The target is a ferric uptake regulation protein from Chloroflexota.

Target sequence: MAQFADQARQTITAEGGRMTEQRQIILDVIDRSHEHLTADDITARARRLDRTINSSTVYRTLSLLKDRGLIKARCYTQDTHREVFEPTPNTEHYHFTCLRCGKVIEFESKHVPALRAHLQNEFGVEVQTACLCLTGLCDKCRGK

Starting minibinder: SERIRAIRRELLIDLRLLDEHFAMEFRKWREAKARGRATDEDYRELEEEYRRDKQEIEDDYQEMIREAQ

Co-folded model of the target and the binder:
Amino acid sequence: MAQFADQARQTITAEGGRMTEQRQIILDVIDRSHEHLTADDITARARRLDRTINSSTVYRTLSLLKDRGLIKARCYTQDTHREVFEPTPNTEHYHFTCLRCGKVIEFESKHVPALRAHLQNEFGVEVQTACLCLTGLCDKCRGK
Amino acid sequence: SERIRAIRRELLIDLRLLDEHFAMEFRKWREAKARGRATDEDYRELEEEYRRDKQEIEDDYQEMIREAQ
Repeated sequence: MAQFADQARQTITAEGGRMTEQRQIILDVIDRSHEHLTADDITARARRLDRTINSSTVYRTLSLLKDRGLIKARCYTQDTHREVFEPTPNTEHYHFTCLRCGKVIEFESKHVPALRAHLQNEFGVEVQTACLCLTGLCDKCRGK
Repeated sequence: SERIRAIRRELLIDLRLLDEHFAMEFRKWREAKARGRATDEDYRELEEEYRRDKQEIEDDYQEMIREAQ
């Protein structure tokens, strides 16, 4: 709970950014969530504590946190308007989204390091992050 | 000072992020207007919100600069 919000607060202020009460509320919403939230989800939850919080404040806070590596934006589908946000994890994980029912399966895979090594060997690049947006039909939906 | 330079850098970043957000909101308004789902009053509300947010950001950072001096 407090570890992400405390770290983010310290980073923002150390870098010369302003730490407002509204930003603290947004950090707390992200820190308390066990789910990955869209910007709209975060805005709605933050407004339950301070109804003057607007989407501009949420967008700017999320963009700041993302630029500093404190949160990650992920897409459950190829729809780029439905990014979800989570505190940056210590380990990478990926997700599969069912296009019919929206079921999300989170997973890790040993094959991603192999893919990174392949790209580095073939093209001489340094892969710093991997983002996978896997979509299809879940076990229940694929039989229909 | 280095602290003041950091605060000014963050002001510019915050203003750029504000501009990016409102560019998206104005684009959404244009699309909705074309489909008959938004009004000129919605546009004026966005403009007013932009001006308020911009002024608040500028005021907050100016105060931070004064406190750092």

All structures and binding effects here are computed rather than measured, and they could be wrong.

## Mutant 1: p.Asp53Glu

Predicted binding after p.Asp53Glu is reduced. In the binder's second helix, Asp53 hydrogen-bonds to target Asn54 and Ser56. The longer glutamate keeps both bonds and adds a salt bridge to target Arg60. However, binder Ile57 loses its packing against that arginine, and binder Met24 loses target Tyr59, which may outweigh the gains. The starting design remains the parent sequence.

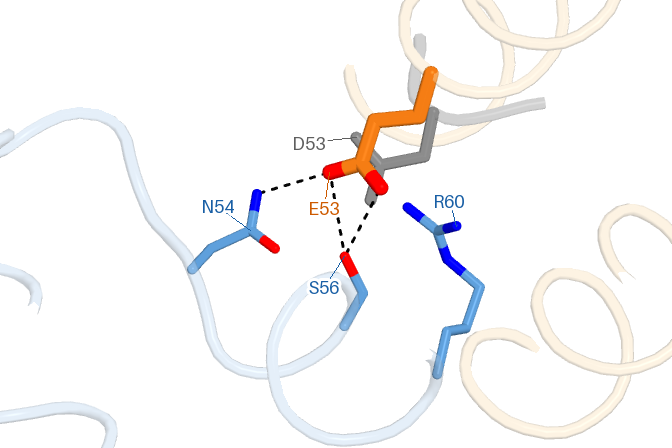
Binder p.Asp53Glu beside target Asn54, Ser56 and Arg60, with the old side chain gray, the new one orange and target residues blue. The close-ups each come from a single predicted structure, whose polar contacts are dashed; only those that persist from model to model count as bonds in the text.

## Mutant 2: p.Glu10Met and p.Asp53Asn

Binding-wise, the mutant with p.Glu10Met and p.Asp53Asn is predicted to be improved. In the first helix, Glu10 forms a salt bridge with target Arg68 but sits near the like-charged target Glu15. Methionine gives up both charge interactions, still lies against target Glu15, Gly16 and Gly17, and reaches the hydrophobic target Leu64. Asn53 keeps the aspartate's two hydrogen bonds, while binder Glu67 gains a salt bridge to target Arg18. Neither mutation can take the credit alone, and both enter the parent sequence.

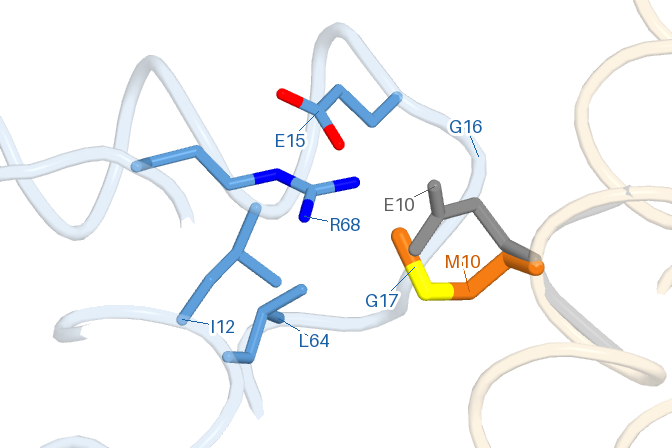
Binder p.Glu10Met with target Ile12, Glu15, Gly16, Gly17, Leu64 and Arg68.

## Mutant 3: p.Ile13Arg

For the binder in complex with the target, p.Ile13Arg is modelled as a strongly affinity-reducing change. Ile13, in the first helix, only grazes target Leu64 and Arg68. A positive charge near Arg68 may be unwelcome, but the mutant has no reliable bound structure to check. Ile13 stays.

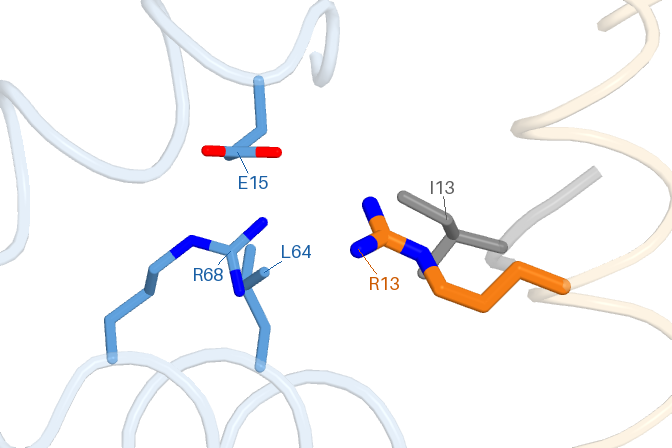
Binder p.Ile13Arg with target Glu15, Leu64 and Arg68.

## Mutant 4: p.Asn53Phe

Here's what p.Asn53Phe does to this binder: it sharply lowers predicted affinity. The ring rests on target Asn54 but cannot replace asparagine's hydrogen bonds to target Asn54 and Ser56. Binder Glu20 also stops packing against target Tyr59. This polar patch seems to suit a small polar partner, and Asn53 is retained.

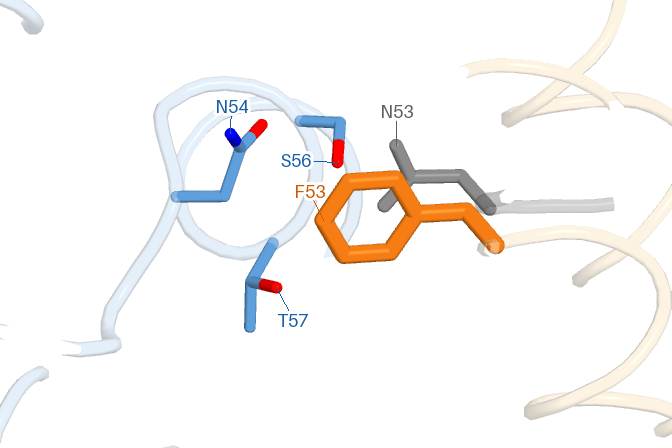
Binder p.Asn53Phe with target Asn54, Ser56 and Thr57.

## Mutant 5: p.Glu20Arg and p.Glu67Ile

Together, p.Glu20Arg and p.Glu67Ile are predicted to destabilize the complex greatly. In the first helix, Arg20 keeps the glutamate's hydrogen bond to target Tyr59 but no longer packs against it. Near the end of the second helix, uncharged Ile67 loses the salt bridge to target Arg18 and finds no lasting partner. Either loss could matter, and neither mutation is kept.

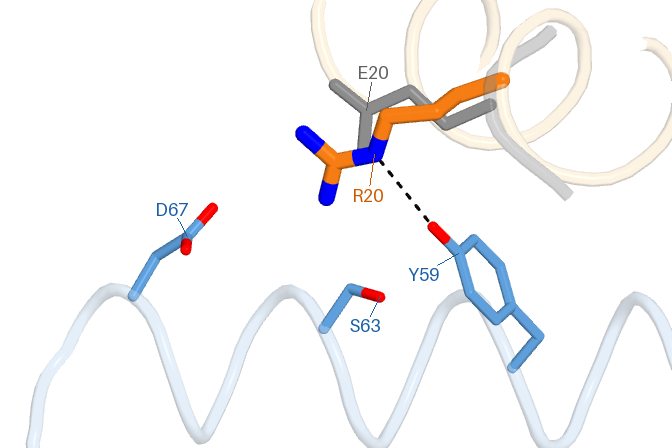
Binder p.Glu20Arg with target Tyr59, Ser63 and Asp67.

## Mutant 6: p.Ile57Leu

Computed binding after p.Ile57Leu is much reduced. From the second helix, Ile57 packs against target Arg60, whereas leucine hardly reaches it. Binder Arg3 also loses a hydrogen bond to the backbone of target Thr13. The two isomers differ in where they branch, so shape probably matters here as well as hydrophobicity. The parent sequence keeps Ile57.

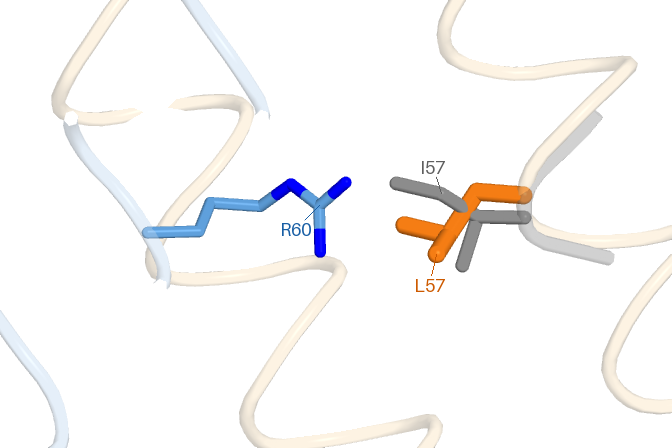
Binder p.Ile57Leu with target Arg60.

## Mutant 7: p.Ala6Arg and p.His21Asp

The mutant with p.Ala6Arg and p.His21Asp, both in the first helix, is expected to bind far more weakly. Ala6 only brushes target Glu15 and Gly16, while His21 hydrogen-bonds to target Ser55 and lies against Ser55, Ser56 and Tyr59. No dependable bound structure emerges. Crowding at position 6 and loss of the ring at 21 are both plausible causes, and both mutations are dropped.

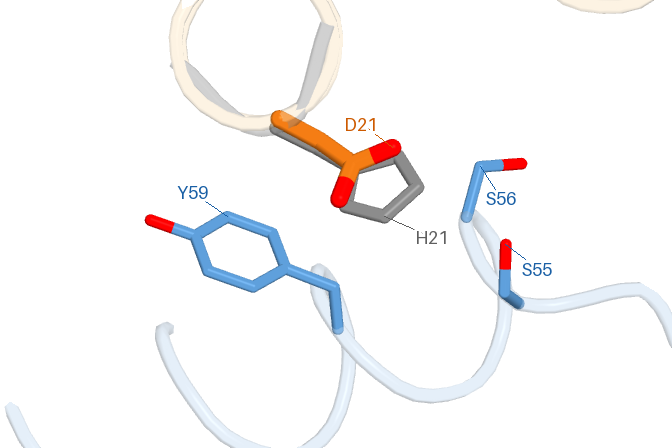
Binder p.His21Asp, laid onto the parent sequence's pose, with target Ser55, Ser56 and Tyr59.

## Mutant 8: p.Asn53Tyr

In the modelled complex, p.Asn53Tyr is a strongly affinity-reducing change. Tyrosine's hydroxyl could in principle hydrogen-bond as asparagine does to target Asn54 and Ser56, but the mutant yields no trustworthy placement on the target. Alongside the phenylalanine result, this suggests that a bulky ring fits poorly here. Asn53 remains.

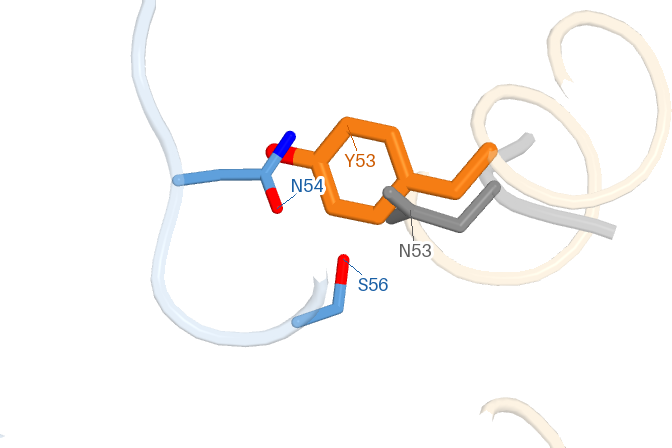
Binder p.Asn53Tyr with target Asn54 and Ser56.

## Mutant 9: p.His21Asn

Here's what p.His21Asn does: it lowers predicted affinity. Asparagine still touches target Ser56 and Tyr59 but loses both the packing and the hydrogen bond with target Ser55. Binder Asn53 also lets go of target Ser56, and new contacts from binder Leu17 and Glu49 do not appear to compensate. The smaller side chain probably fills the site less well, and His21 stays.

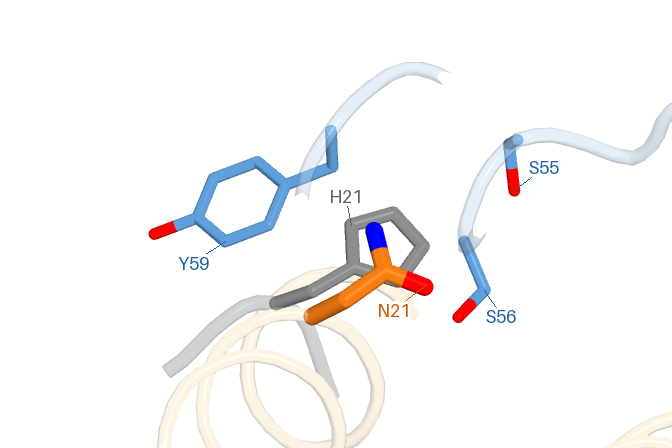
Binder p.His21Asn with target Ser55, Ser56 and Tyr59.

## Mutant 10: p.Phe22Met and p.Glu67Phe

The computed outcome of p.Phe22Met with p.Glu67Phe is a greatly destabilized complex. Phe22, in the first helix, skims target Ser56, and Glu67 pairs with target Arg18. Neither replacement makes a lasting target contact. Binder Asp60 gains packing against that arginine, while binder Glu20 loses its packing against target Tyr59. The two mutations' effects cannot be separated, and the parent sequence is unchanged.

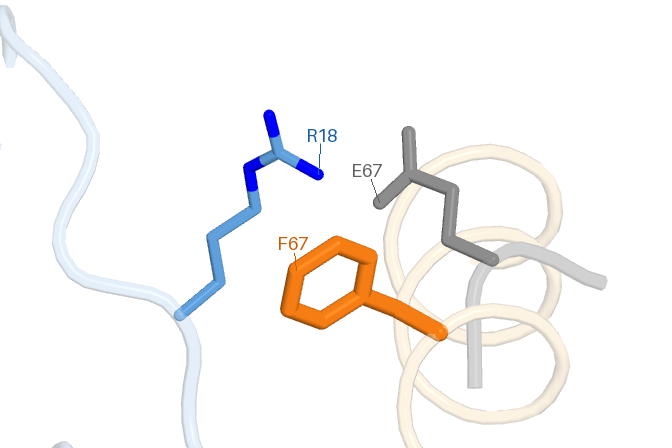
Binder p.Glu67Phe with target Arg18.

## Mutant 11: p.Arg3Ile

Predicted binding after p.Arg3Ile is reduced. Near the start of the first helix, Arg3 hydrogen-bonds to the backbone of target Thr13. Isoleucine is shorter, has no side-chain donor and makes no persistent target contact, which may explain the decline. Arg3 is kept.

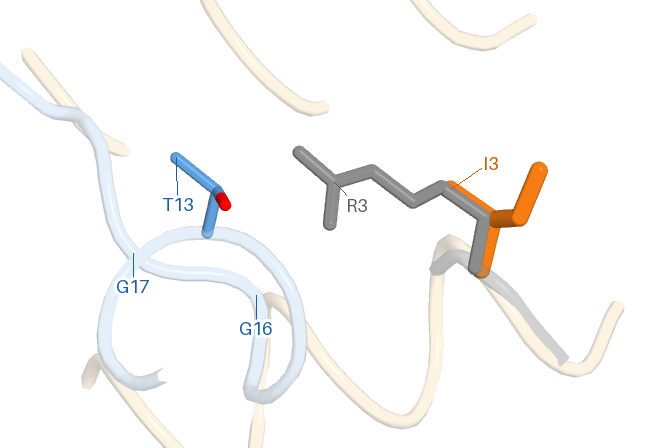
Binder p.Arg3Ile with target Thr13, Gly16 and Gly17.

## Mutant 12: p.Met10Thr

Binding-wise, the p.Met10Thr mutant is predicted to be severely impaired. Met10 spans target Glu15, Gly16, Gly17 and Leu64. Threonine is probably too short to do the same and is less favorable in a helix, though there is no reliable bound structure to confirm either idea. Met10 stays.

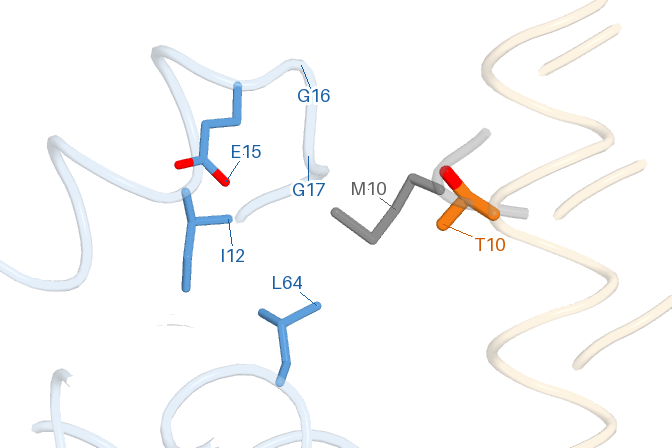
Binder p.Met10Thr with target Ile12, Glu15, Gly16, Gly17 and Leu64.

## Mutant 13: p.Phe26Tyr

For the complex, p.Phe26Tyr is modelled as an affinity-enhancing change. Neither ring at this first-helix position makes steady contact with the target, and the only interface difference is that binder Asn53 loses its hydrogen bond to target Ser56. The contacts do not explain the gain. Tyr26 joins the parent sequence.

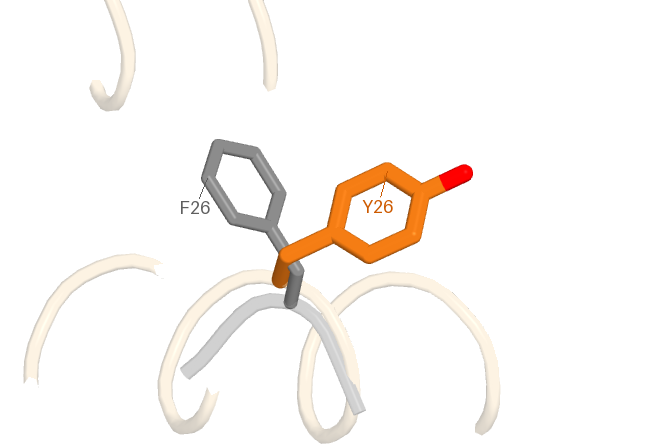
Binder p.Phe26Tyr, with no target residue close enough to draw.

## Mutant 14: p.Ile13Arg

Here's what p.Ile13Arg does in the Tyr26 background: it sharply lowers predicted affinity. Where isoleucine makes only glancing contact, arginine packs against target Leu64 and forms a salt bridge with target Asp67. It also sits close to target Arg68, and that repulsion may outweigh the additions. Ile13 is retained.

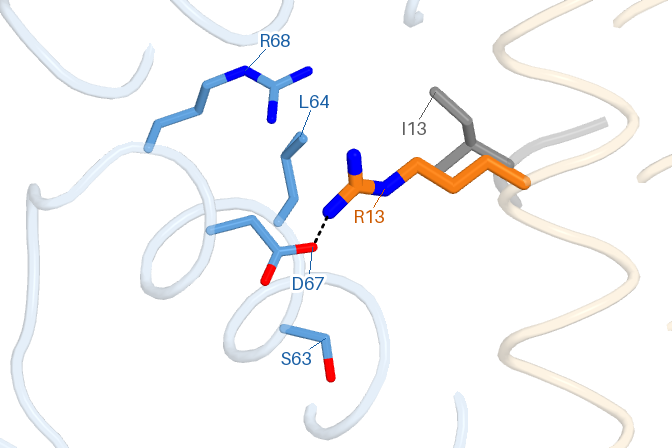
Binder p.Ile13Arg with target Ser63, Leu64, Asp67 and Arg68.

## Mutant 15: p.His21Phe

The p.His21Phe mutation leaves the predicted stability of the complex about the same. Phenylalanine loses the hydrogen bond to target Ser55 but still covers target Ser55, Ser56 and Tyr59, and binder Asn53 regains its bond to Ser56. Given the asparagine result, a ring's packing seems more important here than the hydrogen bond. The parent sequence keeps His21.

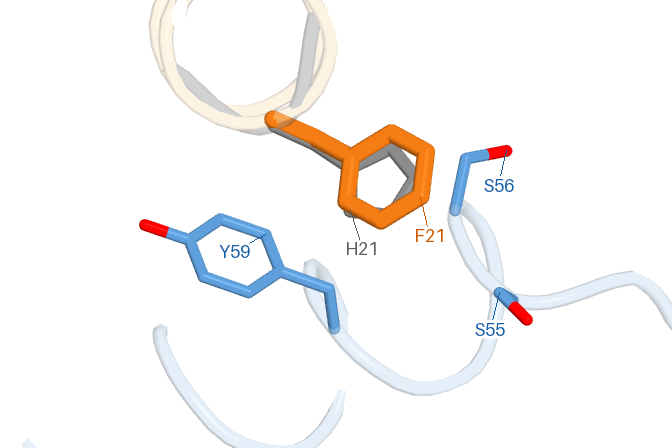
Binder p.His21Phe with target Ser55, Ser56 and Tyr59.

## Mutant 16: p.Asp14Glu

Predicted binding after p.Asp14Glu is improved. In the first helix, glutamate preserves the aspartate's salt bridges to target Arg23 and Arg60, though not its packing against Arg60. Binder Leu17, Asp60 and Tyr61 gain packing against target Tyr59, Arg18 and Gly17, respectively, while binder Glu67 loses its bridge to Arg18. The extra methylene may let the helices settle better while keeping the charges paired. Glu14 is carried forward.

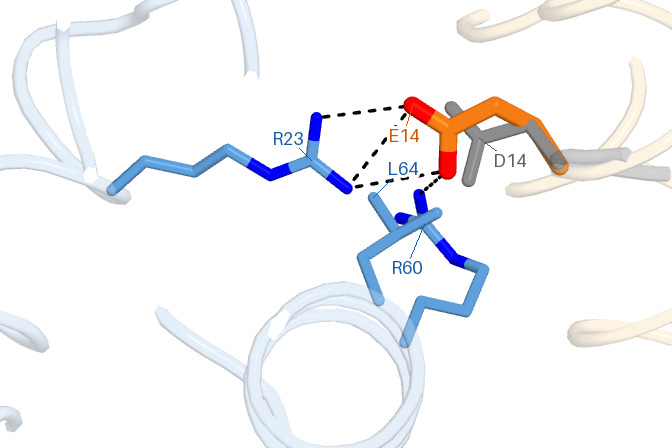
Binder p.Asp14Glu with target Arg23, Arg60 and Leu64.

## What this target wants

The best design combines p.Glu10Met, p.Asp14Glu, p.Phe26Tyr and p.Asp53Asn. It is predicted to bind far better than the starting design, and its interface is modelled with confidence.

Final sequence: SERIRAIRRMLLIELRLLDEHFAMEYRKWREAKARGRATDEDYRELEEEYRRNKQEIEDDYQEMIREAQ

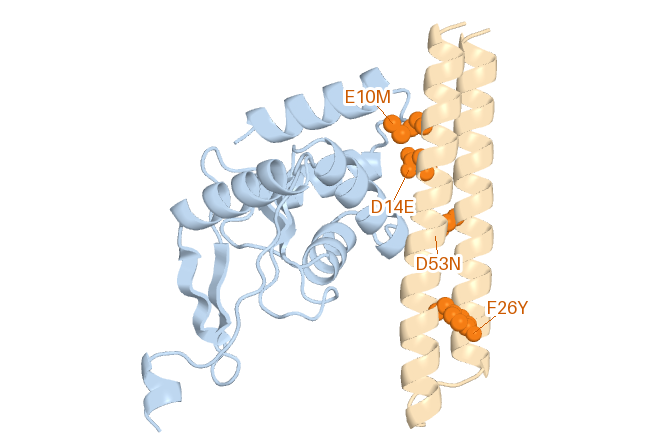
The final complex, with the target pale blue, the binder pale orange and side chains that differ from the start as orange spheres.

On the binder's first helix, the predictions favor a long hydrophobic residue at 10, reaching target Leu64, and glutamate at 14, between target Arg23 and Arg60. They favor a ring at 21, either histidine or phenylalanine, which joins binder Leu17, Glu20 and Met24 around target Tyr59. Arg3 and Tyr26 are also preferred, although neither makes a steady target contact in the final model.

On the second helix, they favor a short polar residue at 53, bonded to target Asn54, and isoleucine at 57, against target Arg60. Binder Asp60, Tyr61 and Met64 surround target Arg18, though they are never mutated here.

The predictions argue against arginine at binder position 13, glutamate or aromatic rings at 53, leucine at 57, threonine at 10 and asparagine at 21. An extra salt bridge is no guarantee of better predicted binding when it costs packing or brings like charges together.